What an antibody needs at the Gln94 corner of an anti-sigma factor antagonist

Start with one residue, Gln94 of the target. It sits in a loop between two helices, and its polar side chain and exposed backbone can both form hydrogen bonds. Around it lie leucines (Leu60, Leu64, Leu95), a charged pair (Lys88, Asp91) and, further out, Arg68 and Phe129. What should an antibody offer such a mixed surface?

The target is the anti-sigma factor antagonist from Balneolales.

Target sequence: MKLDLQQNEDYALLTPHASKLDSTVAPDLKSNIILLGNTFDTGGLIINLENVEFADSSGLSALLLAFRMYRDSGRTLVLCCLQERVQKLLDISQLTNSFIIKERLDEAIEVFTAYESDDDEDADDDDDF

The binder is an antibody Fv, with heavy chain HC and light chain LC. Each chain is numbered sequentially from its first residue.

Starting design: VH: QVQLQQPGTDLVKPGASVKLSCKASGYTSTVNLMHWVKQRPGQGLEWIGNIYLNIDYKNQNEKFKNKATLTVDKSSSTAYMHLSSLTSEDSAVYYCAINLDFVLYWGQGTTLTVSS VL: DIVMTQSQKFMSTSVGDRVSVTCKASQNIKSLLAWYQQKPGQSPKALIYSASTRHSGVPDRFTGSGSGTDFTLTISDVQSEDLTEYFCEQLYSAHTTFGGGTKLEIK

This is the structural model for those sequences.
Amino acid sequence: MKLDLQQNEDYALLTPHASKLDSTVAPDLKSNIILLGNTFDTGGLIINLENVEFADSSGLSALLLAFRMYRDSGRTLVLCCLQERVQKLLDISQLTNSFIIKERLDEAIEVFTAYESDDDEDADDDDDF
Amino acid sequence: QVQLQQPGTDLVKPGASVKLSCKASGYTSTVNLMHWVKQRPGQGLEWIGNIYLNIDYKNQNEKFKNKATLTVDKSSSTAYMHLSSLTSEDSAVYYCAINLDFVLYWGQGTTLTVSS
Amino acid sequence: DIVMTQSQKFMSTSVGDRVSVTCKASQNIKSLLAWYQQKPGQSPKALIYSASTRHSGVPDRFTGSGSGTDFTLTISDVQSEDLTEYFCEQLYSAHTTFGGGTKLEIK
């Protein structure tokens, strides 16, 4: 199994298993991104990079495909669990500001759940003080 | 050492189009981001856009979306910028610059003059 | 876009002085900032990268400092050849932006 896909009505979660996000993995990642982008048009995408120690231009191309597709459709893309070398690649590629990046998976998931719970102001309905 | 070769000058008439080139050599990075920058006489530096020399991806300043088109010939490591519907406002020096090690290395620039 | 502001367009100085050129980013750019020197009729030349690292061959009288949003290029013991223009640039965003420039002039 090259990657895991988990999906609910709010987001899809892709987790590559490879330690190198290169030309041997990038085509499969791109195929899943294209499939989700075309068939799951109401939800966001999380790419969990926890296993990825290194990425090259092929890997970066897959991430940029996801970025372009989700930006163009107004949907949210989150990357999470970046290791140091992958963060460095984004920095030198001038992409540090392009992606929403979270340190942990639970923080990435909160982008989709916290957004939908912004009307928790009713949970403070004891503000009769 | 990285070298960016640009033609020195070009003189064109209003309404014409021009294709400026920038040939890159002497770099070893696997991700190579080439920028195009405009500088009118006595003015500052204005970013036009960029293109990755080895990836099918580019970014562009919205101001130039109908003016400039960026392309690359990967086999020759040559970036191109096509400028259309030229006016006197397009008279400037046009630089290519490549990001290596968190800083730009600059070409010599092409001086474009749009005059009847 | 990330706006890079060099508040002083012109600065007067004398040979031998210390001068500081400032650059402010409209948001946190970490240390992903470079400084360039540009002489008339020439392309920009790198001075400082990563906010504080001197580019090869740059005299040690040039120092860069700062991180986040506030950055400074300091020239100690100004030489006559330093009386030219300086630009900052952020390399944090794919949409790279430049400061408006600061021209050092003889007092």

Everything below is computed, not measured: each variant's complex with the target was modelled, and its interface was scored. Each trial changes the working design, meaning the best so far.

In the starting model, HC His35 and HC Asn99 hydrogen-bond to Gln94, as do the backbones of LC Ser93 and LC Ala94. HC Ile55 packs against Leu60, and HC Phe102 covers Lys88, Asp91 and Ile92.

Trial 1. What do two tyrosines at the rim contribute? HC Tyr57, in CDR-H2, packs on target Leu64 and Arg68; LC Tyr92, in CDR-L3, packs on Thr96 and Asn97. The mutations are HC Y57A and LC Y92S.
Prediction: the variant ranks level with the starting design, which stays the working design. Ala57 hardly reaches Leu64 or Arg68, while Ser92 hydrogen-bonds to Thr96 and Asn97. The new polar contacts may offset the lost packing, though the paired mutations cannot show this separately.

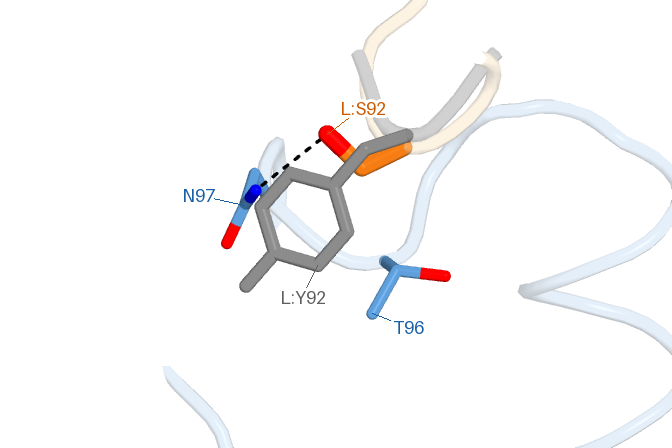
LC Y92S beside target Thr96 and Asn97, with the old side chain gray, the new one orange and the target residues blue. In every panel, a dashed line is a polar contact in that particular model; the text counts only contacts that most of the models share.

Trial 2. Does a charge matter where it makes little contact? HC Asp56, in CDR-H2, only grazes target Arg68. The mutation is HC D56N, nearly identical in size but neutral.
Prediction: the variant ranks far lower, and the working design is unchanged. The model does not place Asn56 reliably, so its new contacts cannot be read. So light a contact does not explain so large a drop.

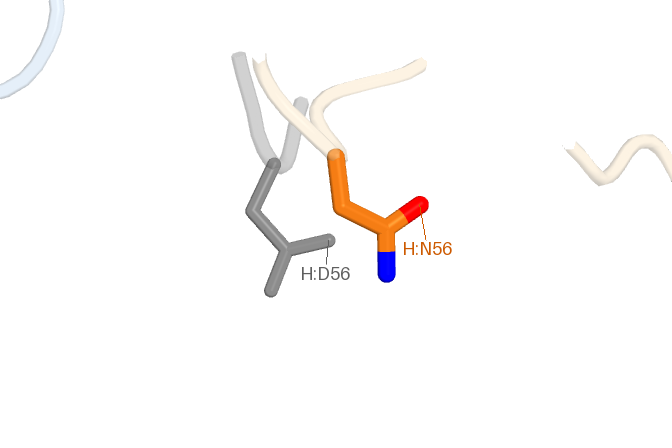
HC D56N laid onto the earlier design's pose, with no target residue close enough to be drawn.

Trial 3. Can new charges find partners on this surface? HC Thr30, in CDR-H1, lies lightly against target Ser57, and LC Leu32, in CDR-L1, packs on Asp91. The mutations are HC T30D and LC L32R.
Prediction: the pair outperforms its parent in silico and becomes the working design. Asp30 hydrogen-bonds to Ser57, both side chain and backbone, despite sitting near the like-charged Asp56. Arg32 keeps the packing on Asp91 and adds a salt bridge. Opposite charges meeting at Asp91 probably help, but the two mutations are not separated.

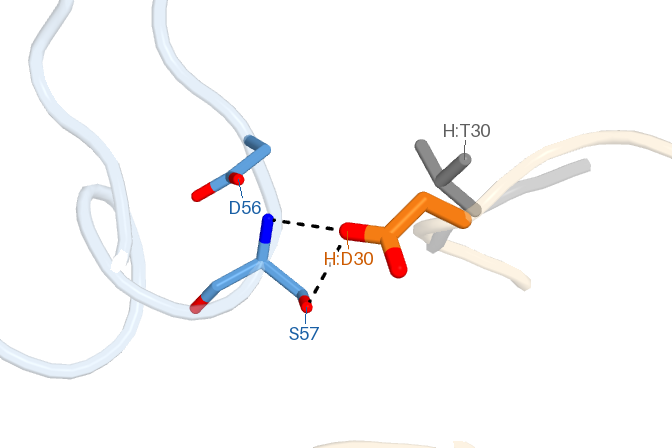
HC T30D beside target Asp56 and Ser57.

Trial 4. What is one hydroxyl worth? HC Tyr52, in CDR-H2, hydrogen-bonds to the backbone of target Ser93 and packs on Ser93 and Leu95. The mutation is HC Y52F, which removes only that hydroxyl.
Prediction: the variant is superior by the score and is carried forward. Phe52 gives up the hydrogen bond and packs on Leu60 and Ser93. A plausible reason is that a wholly nonpolar ring suits this leucine-rich patch better than one carrying a polar group.

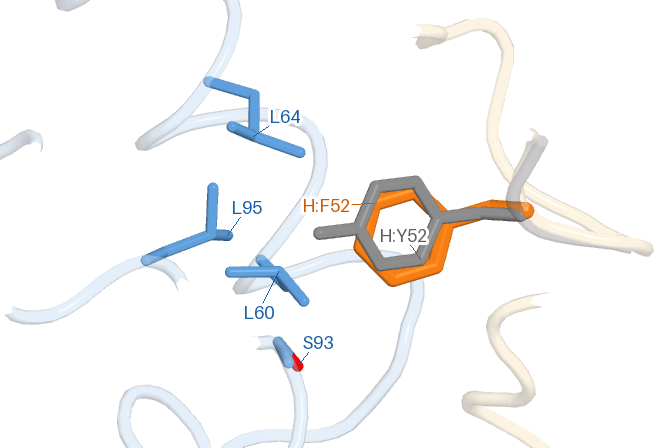
HC Y52F among target Leu60, Leu64, Ser93 and Leu95.

Trial 5. Could more hydrophobic bulk on the heavy chain serve better? HC Val31 packs on target Ser57, Leu60 and Leu89; HC Ile55 on Ser57, Leu60 and Ser61. HC Asn99, in CDR-H3, hydrogen-bonds to Gln94 and the backbone of Ile92, and LC Leu91 packs on Gln94. The mutations are HC V31L, HC I55F, HC N99M and LC L91S.
Prediction: this variant ranks far lower, and the working design stays. Leu31 and Ser91 keep their contacts and Phe55 adds Leu64, but Met99 scarcely touches Ile92 or Gln94. Methionine's side chain cannot replace asparagine's hydrogen bonds, a likely part of the loss, though four mutations share it.

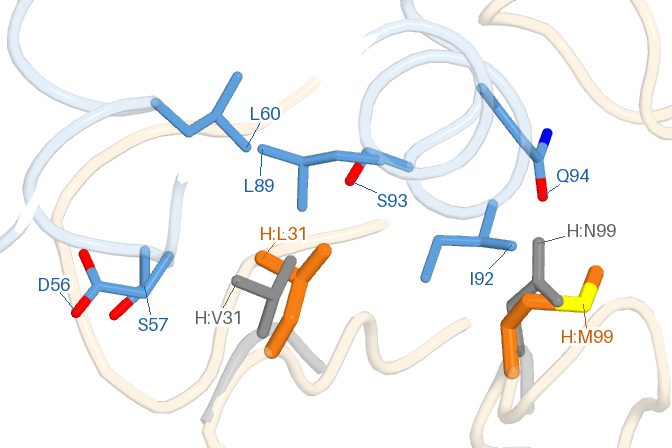
HC V31L and N99M near target residues including Ser57, Leu60, Leu89, Ile92 and Gln94.

Trial 6. What if several positions are adjusted at once? HC Tyr57 packs on target Leu64, Phe67 and Arg68; HC Lys58, next to it, has no steady contact. HC Asn99 holds Gln94 and the Ile92 backbone, and LC Thr96, in CDR-L3, brushes Gln94. The mutations are HC Y57F, HC K58G, HC N99K and LC T96S.
Prediction: the set ranks higher and becomes the working design. Phe57 keeps its contacts and adds Phe129. Lys99 retains both hydrogen bonds and adds packing on Ile92 and Gln94, while Ser96 hydrogen-bonds to Gln94. Fuller contact with both greasy and polar surfaces may be the reason, but no single mutation can take the credit.

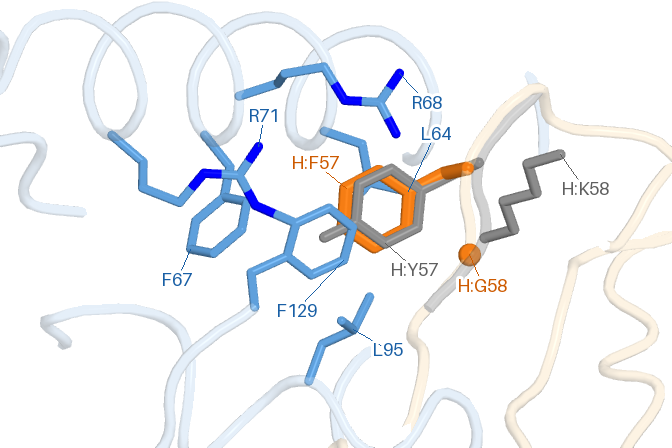
HC Y57F and K58G near target Leu64, Phe67, Arg68, Arg71, Leu95 and Phe129.

Trial 7. How much does a single methyl group matter? HC Gly58 lies lightly against target Arg68, and LC Ser96 hydrogen-bonds to Gln94. The mutations are HC G58A and LC S96T, each adding one methyl.
Prediction: the variant is inferior by the score, and the working design stands. Thr96 keeps its hydrogen bond, while Ala58 loses its faint contact. These small changes do not clearly explain the result.

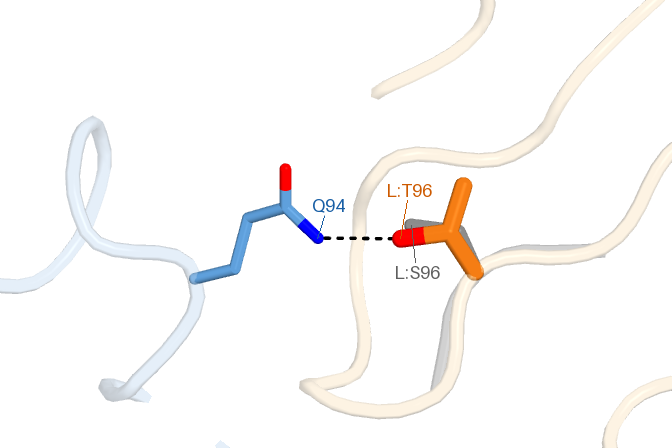
LC S96T beside target Gln94.

Trial 8. Can the charged partner of Lys88 be replaced by a nonpolar chain? HC Asp101, in CDR-H3, forms a salt bridge with target Lys88; LC Ser96 hydrogen-bonds to Gln94. The mutations are HC D101M and LC S96R.
Prediction: the variant ranks far lower and is not carried forward. Neither new side chain is placed reliably. Methionine has no charge to pair with Lys88, which probably hurts, but the much larger Arg96 may also contribute.

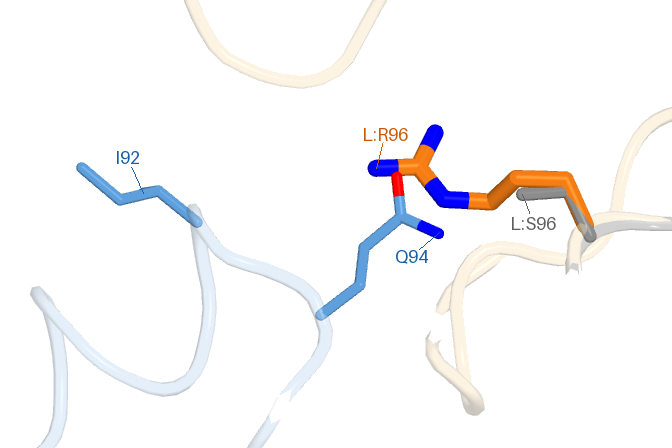
LC S96R laid onto the earlier design's pose, near target Ile92 and Gln94.

Trial 9. Does it matter which chain supplies the aromatic ring? HC Phe102, in CDR-H3, packs on target Lys88, Asp91 and Ile92, while LC Leu91 packs on Gln94. The mutations are HC F102G and LC L91F.
Prediction: the variant underperforms in silico, leaving the working design in place. Phe91 still packs on Gln94, but Gly102 only grazes Ile92, and neighboring HC Lys99 loses its hydrogen bonds. Glycine has no side chain to fill the space, a likely reason for the fall.

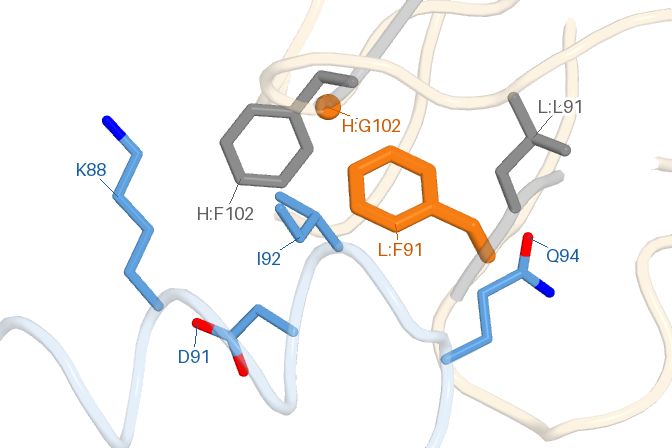
HC F102G and LC L91F near target Lys88, Asp91, Ile92 and Gln94.

Trial 10. Will a polar ring do at position 52? HC Phe52 packs on target Leu60, Leu64, Ser93 and Leu95, and HC Asp56 grazes Arg68. The mutations are HC F52H and HC D56Q.
Prediction: the pair ranks far lower, so the working design remains. His52 barely meets Leu60, while Gln56 stays as lightly placed as Asp56. Histidine's greater polarity probably suits the leucines poorly, though D56Q may share the blame.

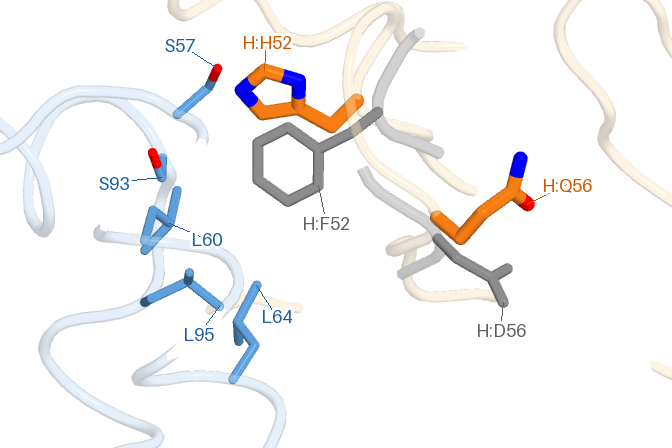
HC F52H and D56Q near target Ser57, Leu60, Leu64, Ser93 and Leu95.

Trial 11. Can a nonpolar residue stand in for HC Asp56, with an acid added on the light chain? Asp56 grazes target Arg68, and LC Ser93 hydrogen-bonds to Gln94 through its backbone. The mutations are HC D56I and LC S93D.
Prediction: the variant scores about the same, and the working design is kept. Ile56 gains a backbone hydrogen bond to Arg68; Asp93 keeps the one to Gln94 and adds another to Asn97. The contacts do not explain why these additions bring no advantage.

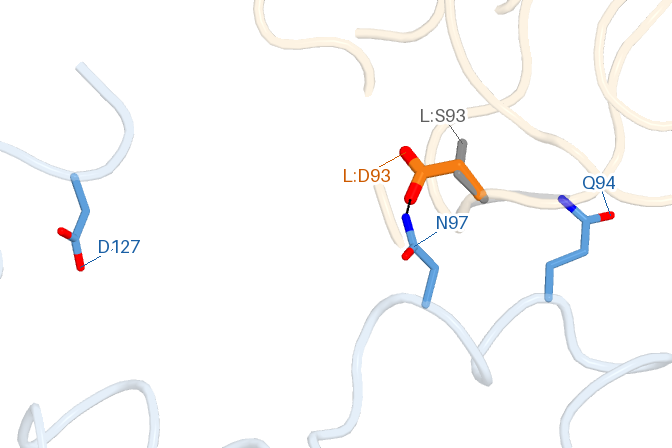
LC S93D near target Gln94, Asn97 and Asp127.

Trial 12. What happens when both chains change around the edge? HC Asp56 grazes target Arg68, and HC Asn59 lies near Phe129. LC Arg32 packs on and salt-bridges Asp91, and LC Ala94 hydrogen-bonds to Gln94 through its backbone. The mutations are HC D56N, HC N59L, LC R32Y and LC A94L.
Prediction: the variant is far inferior by the score, and the working design holds. Tyr32 moves to Asn97, Leu94 to Leu95 and Ser98, and contacts elsewhere are lost, including HC Asp101's salt bridge. An uncharged Tyr32 cannot pair with Asp91, a likely contributor among four mutations.

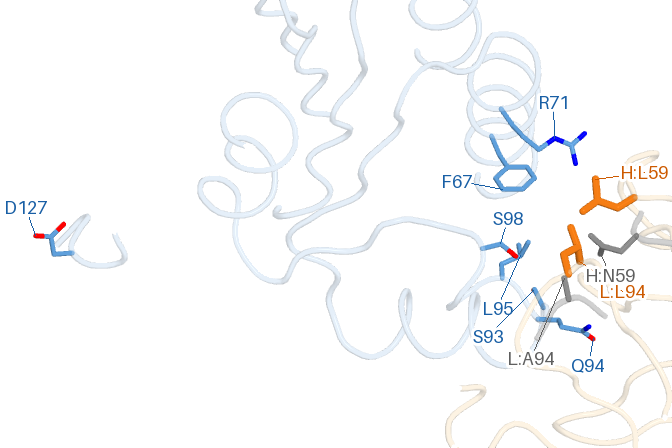
LC A94L and HC N59L near target residues including Phe67, Arg71, Gln94, Leu95 and Ser98.

Trial 13. Is the rim more tolerant of greasier side chains? HC Asn59 lies lightly against target Phe129, and LC Tyr92 packs on Asn97. The mutations are HC N59L and LC Y92F.
Prediction: the variant ranks lower, and nothing is carried forward. Phe92 still packs on Asn97, and Leu59 makes only faint contact with Arg71, Leu95 and Ser98. The contacts give no clear reason.

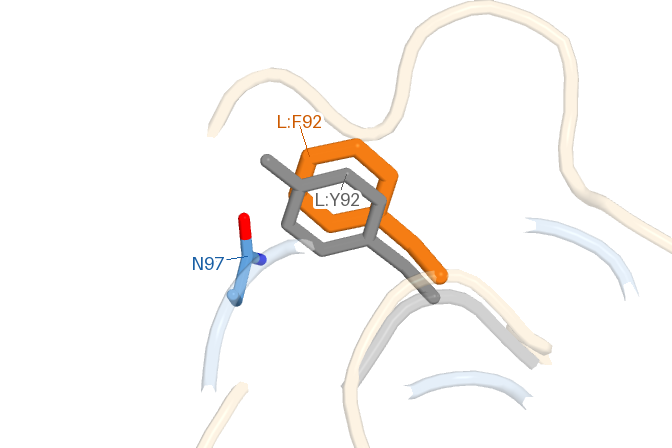
LC Y92F beside target Asn97.

Trial 14. Does HC position 30 need its acid? Asp30 packs on target Ser57 and hydrogen-bonds to it, with Asp56 close by; LC Tyr92 packs on Asn97. The mutations are HC D30L and LC Y92M.
Prediction: the variant is far inferior by the score, and the working design stays. Leu30 packs on Phe54 and Asp56 instead, and Met92 only skims Gln94 and Asn97. Leucine's side chain cannot form the lost hydrogen bonds to Ser57, which may matter, but Y92M is not separated from it.

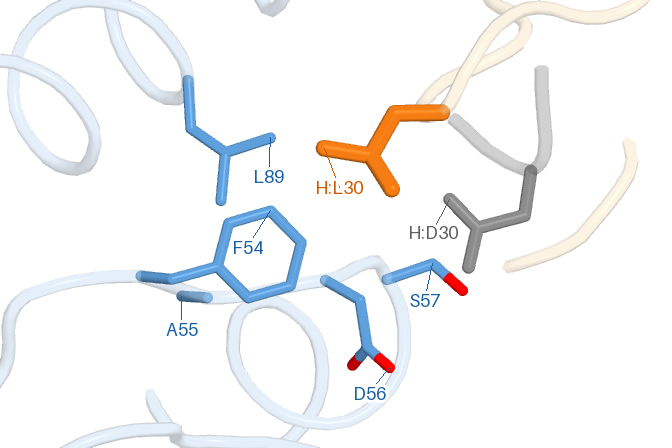
HC D30L near target Phe54, Ala55, Asp56, Ser57 and Leu89.

Trial 15. Would a salt bridge to Arg68 beat packing? HC Phe57 packs on target Leu64, Phe67, Arg68 and Phe129, and HC Asn54 only grazes Ser57. The mutations are HC N54Y and HC F57E.
Prediction: the pair ranks far lower, and the working design is retained. Glu57 does form the salt bridge, but it no longer packs on Phe67 or Phe129, and Tyr54 finds no steady contact. A charged side chain probably suits this largely greasy patch badly, even with Arg68 near, although N54Y may also weigh.

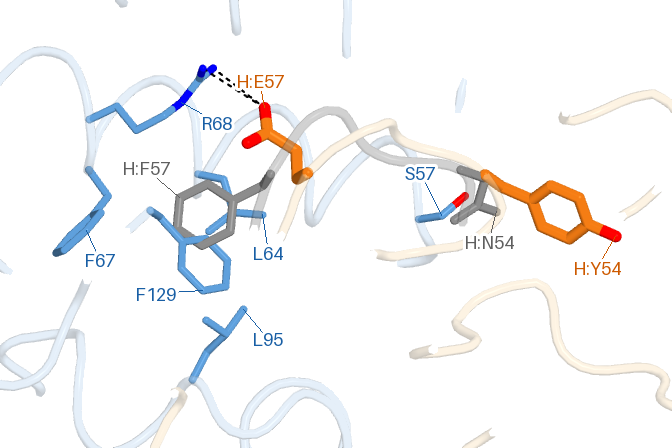
HC F57E and N54Y near target Ser57, Leu64, Phe67, Arg68, Leu95 and Phe129.

Trial 16. Can larger rings improve on Phe52 and Arg32? HC Phe52 packs on target Leu60, Leu64, Ser93 and Leu95; LC Arg32 packs on and salt-bridges Asp91. HC Leu33 lies lightly by Ser93 and Gln94, and the LC Ser93 backbone bonds to Gln94. The mutations are HC L33I, HC F52W, LC R32W and LC S93Q.
Prediction: the variant ranks far lower, leaving the working design as it was. Trp52 keeps all its neighbors, Gln93 keeps its hydrogen bond and Ile33 packs on Ser93. Trp32 packs on Asp91 and Thr96 but has no charge for a salt bridge, a possible cause among four mutations.

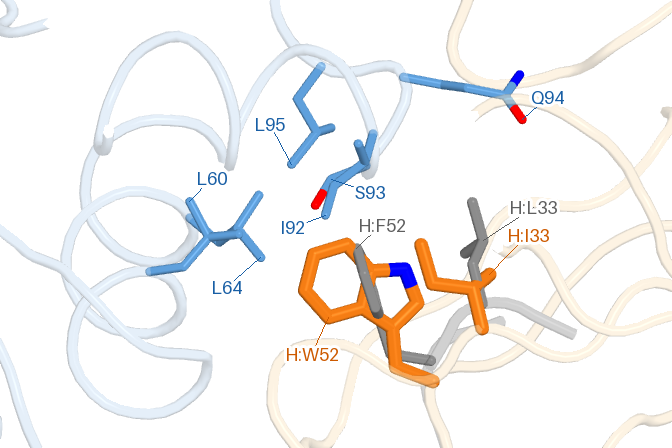
HC F52W and L33I near target Leu60, Leu64, Ile92, Ser93, Gln94 and Leu95.

Trial 17. Is there room for long side chains at two quiet positions? HC Gly58 grazes target Arg68, and LC Leu91 packs on Gln94. The mutations are HC G58Y and LC L91R.
Prediction: the variant underperforms by a wide margin in silico, and the working design stands. Tyr58 makes no steady contact, Arg91 barely touches Gln94, and HC His35 loses its hydrogen bond there. The longer, charged Arg91 may fit this spot poorly, though G58Y is not ruled out.

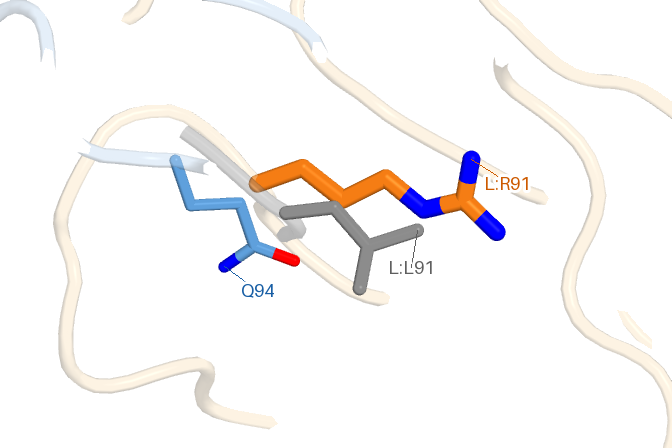
LC L91R beside target Gln94.

The overall best is therefore the design from Trial 6. It ranks far higher than the start, and its interface is modelled with confidence.

Final design: VH: QVQLQQPGTDLVKPGASVKLSCKASGYTSDVNLMHWVKQRPGQGLEWIGNIFLNIDFGNQNEKFKNKATLTVDKSSSTAYMHLSSLTSEDSAVYYCAIKLDFVLYWGQGTTLTVSS VL: DIVMTQSQKFMSTSVGDRVSVTCKASQNIKSRLAWYQQKPGQSPKALIYSASTRHSGVPDRFTGSGSGTDFTLTISDVQSEDLTEYFCEQLYSAHSTFGGGTKLEIK

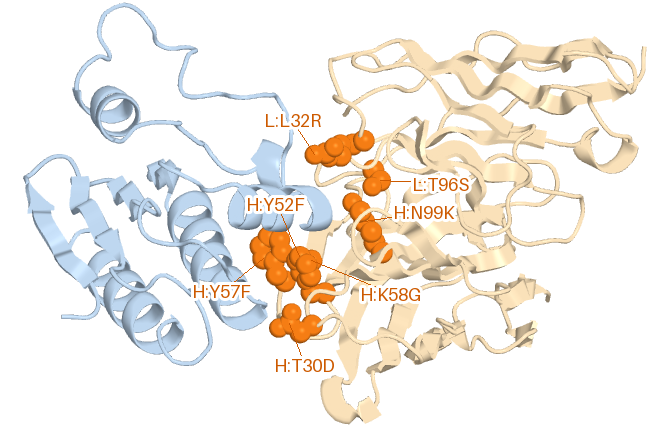
The whole final complex, target pale blue and binder pale orange, with side chains that differ from the start as orange spheres.

What does this target want from a binder? The predictions favor a greasy center with matched polar contacts around it. HC position 52 favors phenylalanine against Leu60, Leu64 and Leu95: removing tyrosine's hydroxyl helped by itself, while histidine and tryptophan fell in combinations. At HC 57, an aromatic ring looks suitable and glutamate a poor choice, though alanine with a light-chain change once ranked level.

Gln94 favors hydrogen-bonding partners, here HC His35, HC Lys99, LC Ser96 and the backbones of LC Ser93 and Ala94. Methionine at HC 99 is best avoided. LC Leu91 adds packing, and arginine there looks risky.

Charges should be matched: LC Arg32 to Asp91, HC Asp101 to Lys88. HC Asp30 offers hydrogen bonds to Ser57, and HC Phe102 supplies bulk beside Ile92. HC Gly58 is best left small. At HC 56, asparagine is the clearest mutation to avoid, for reasons the contacts do not reveal. Most of these lessons come from mutations made together, so they are leads to test one at a time.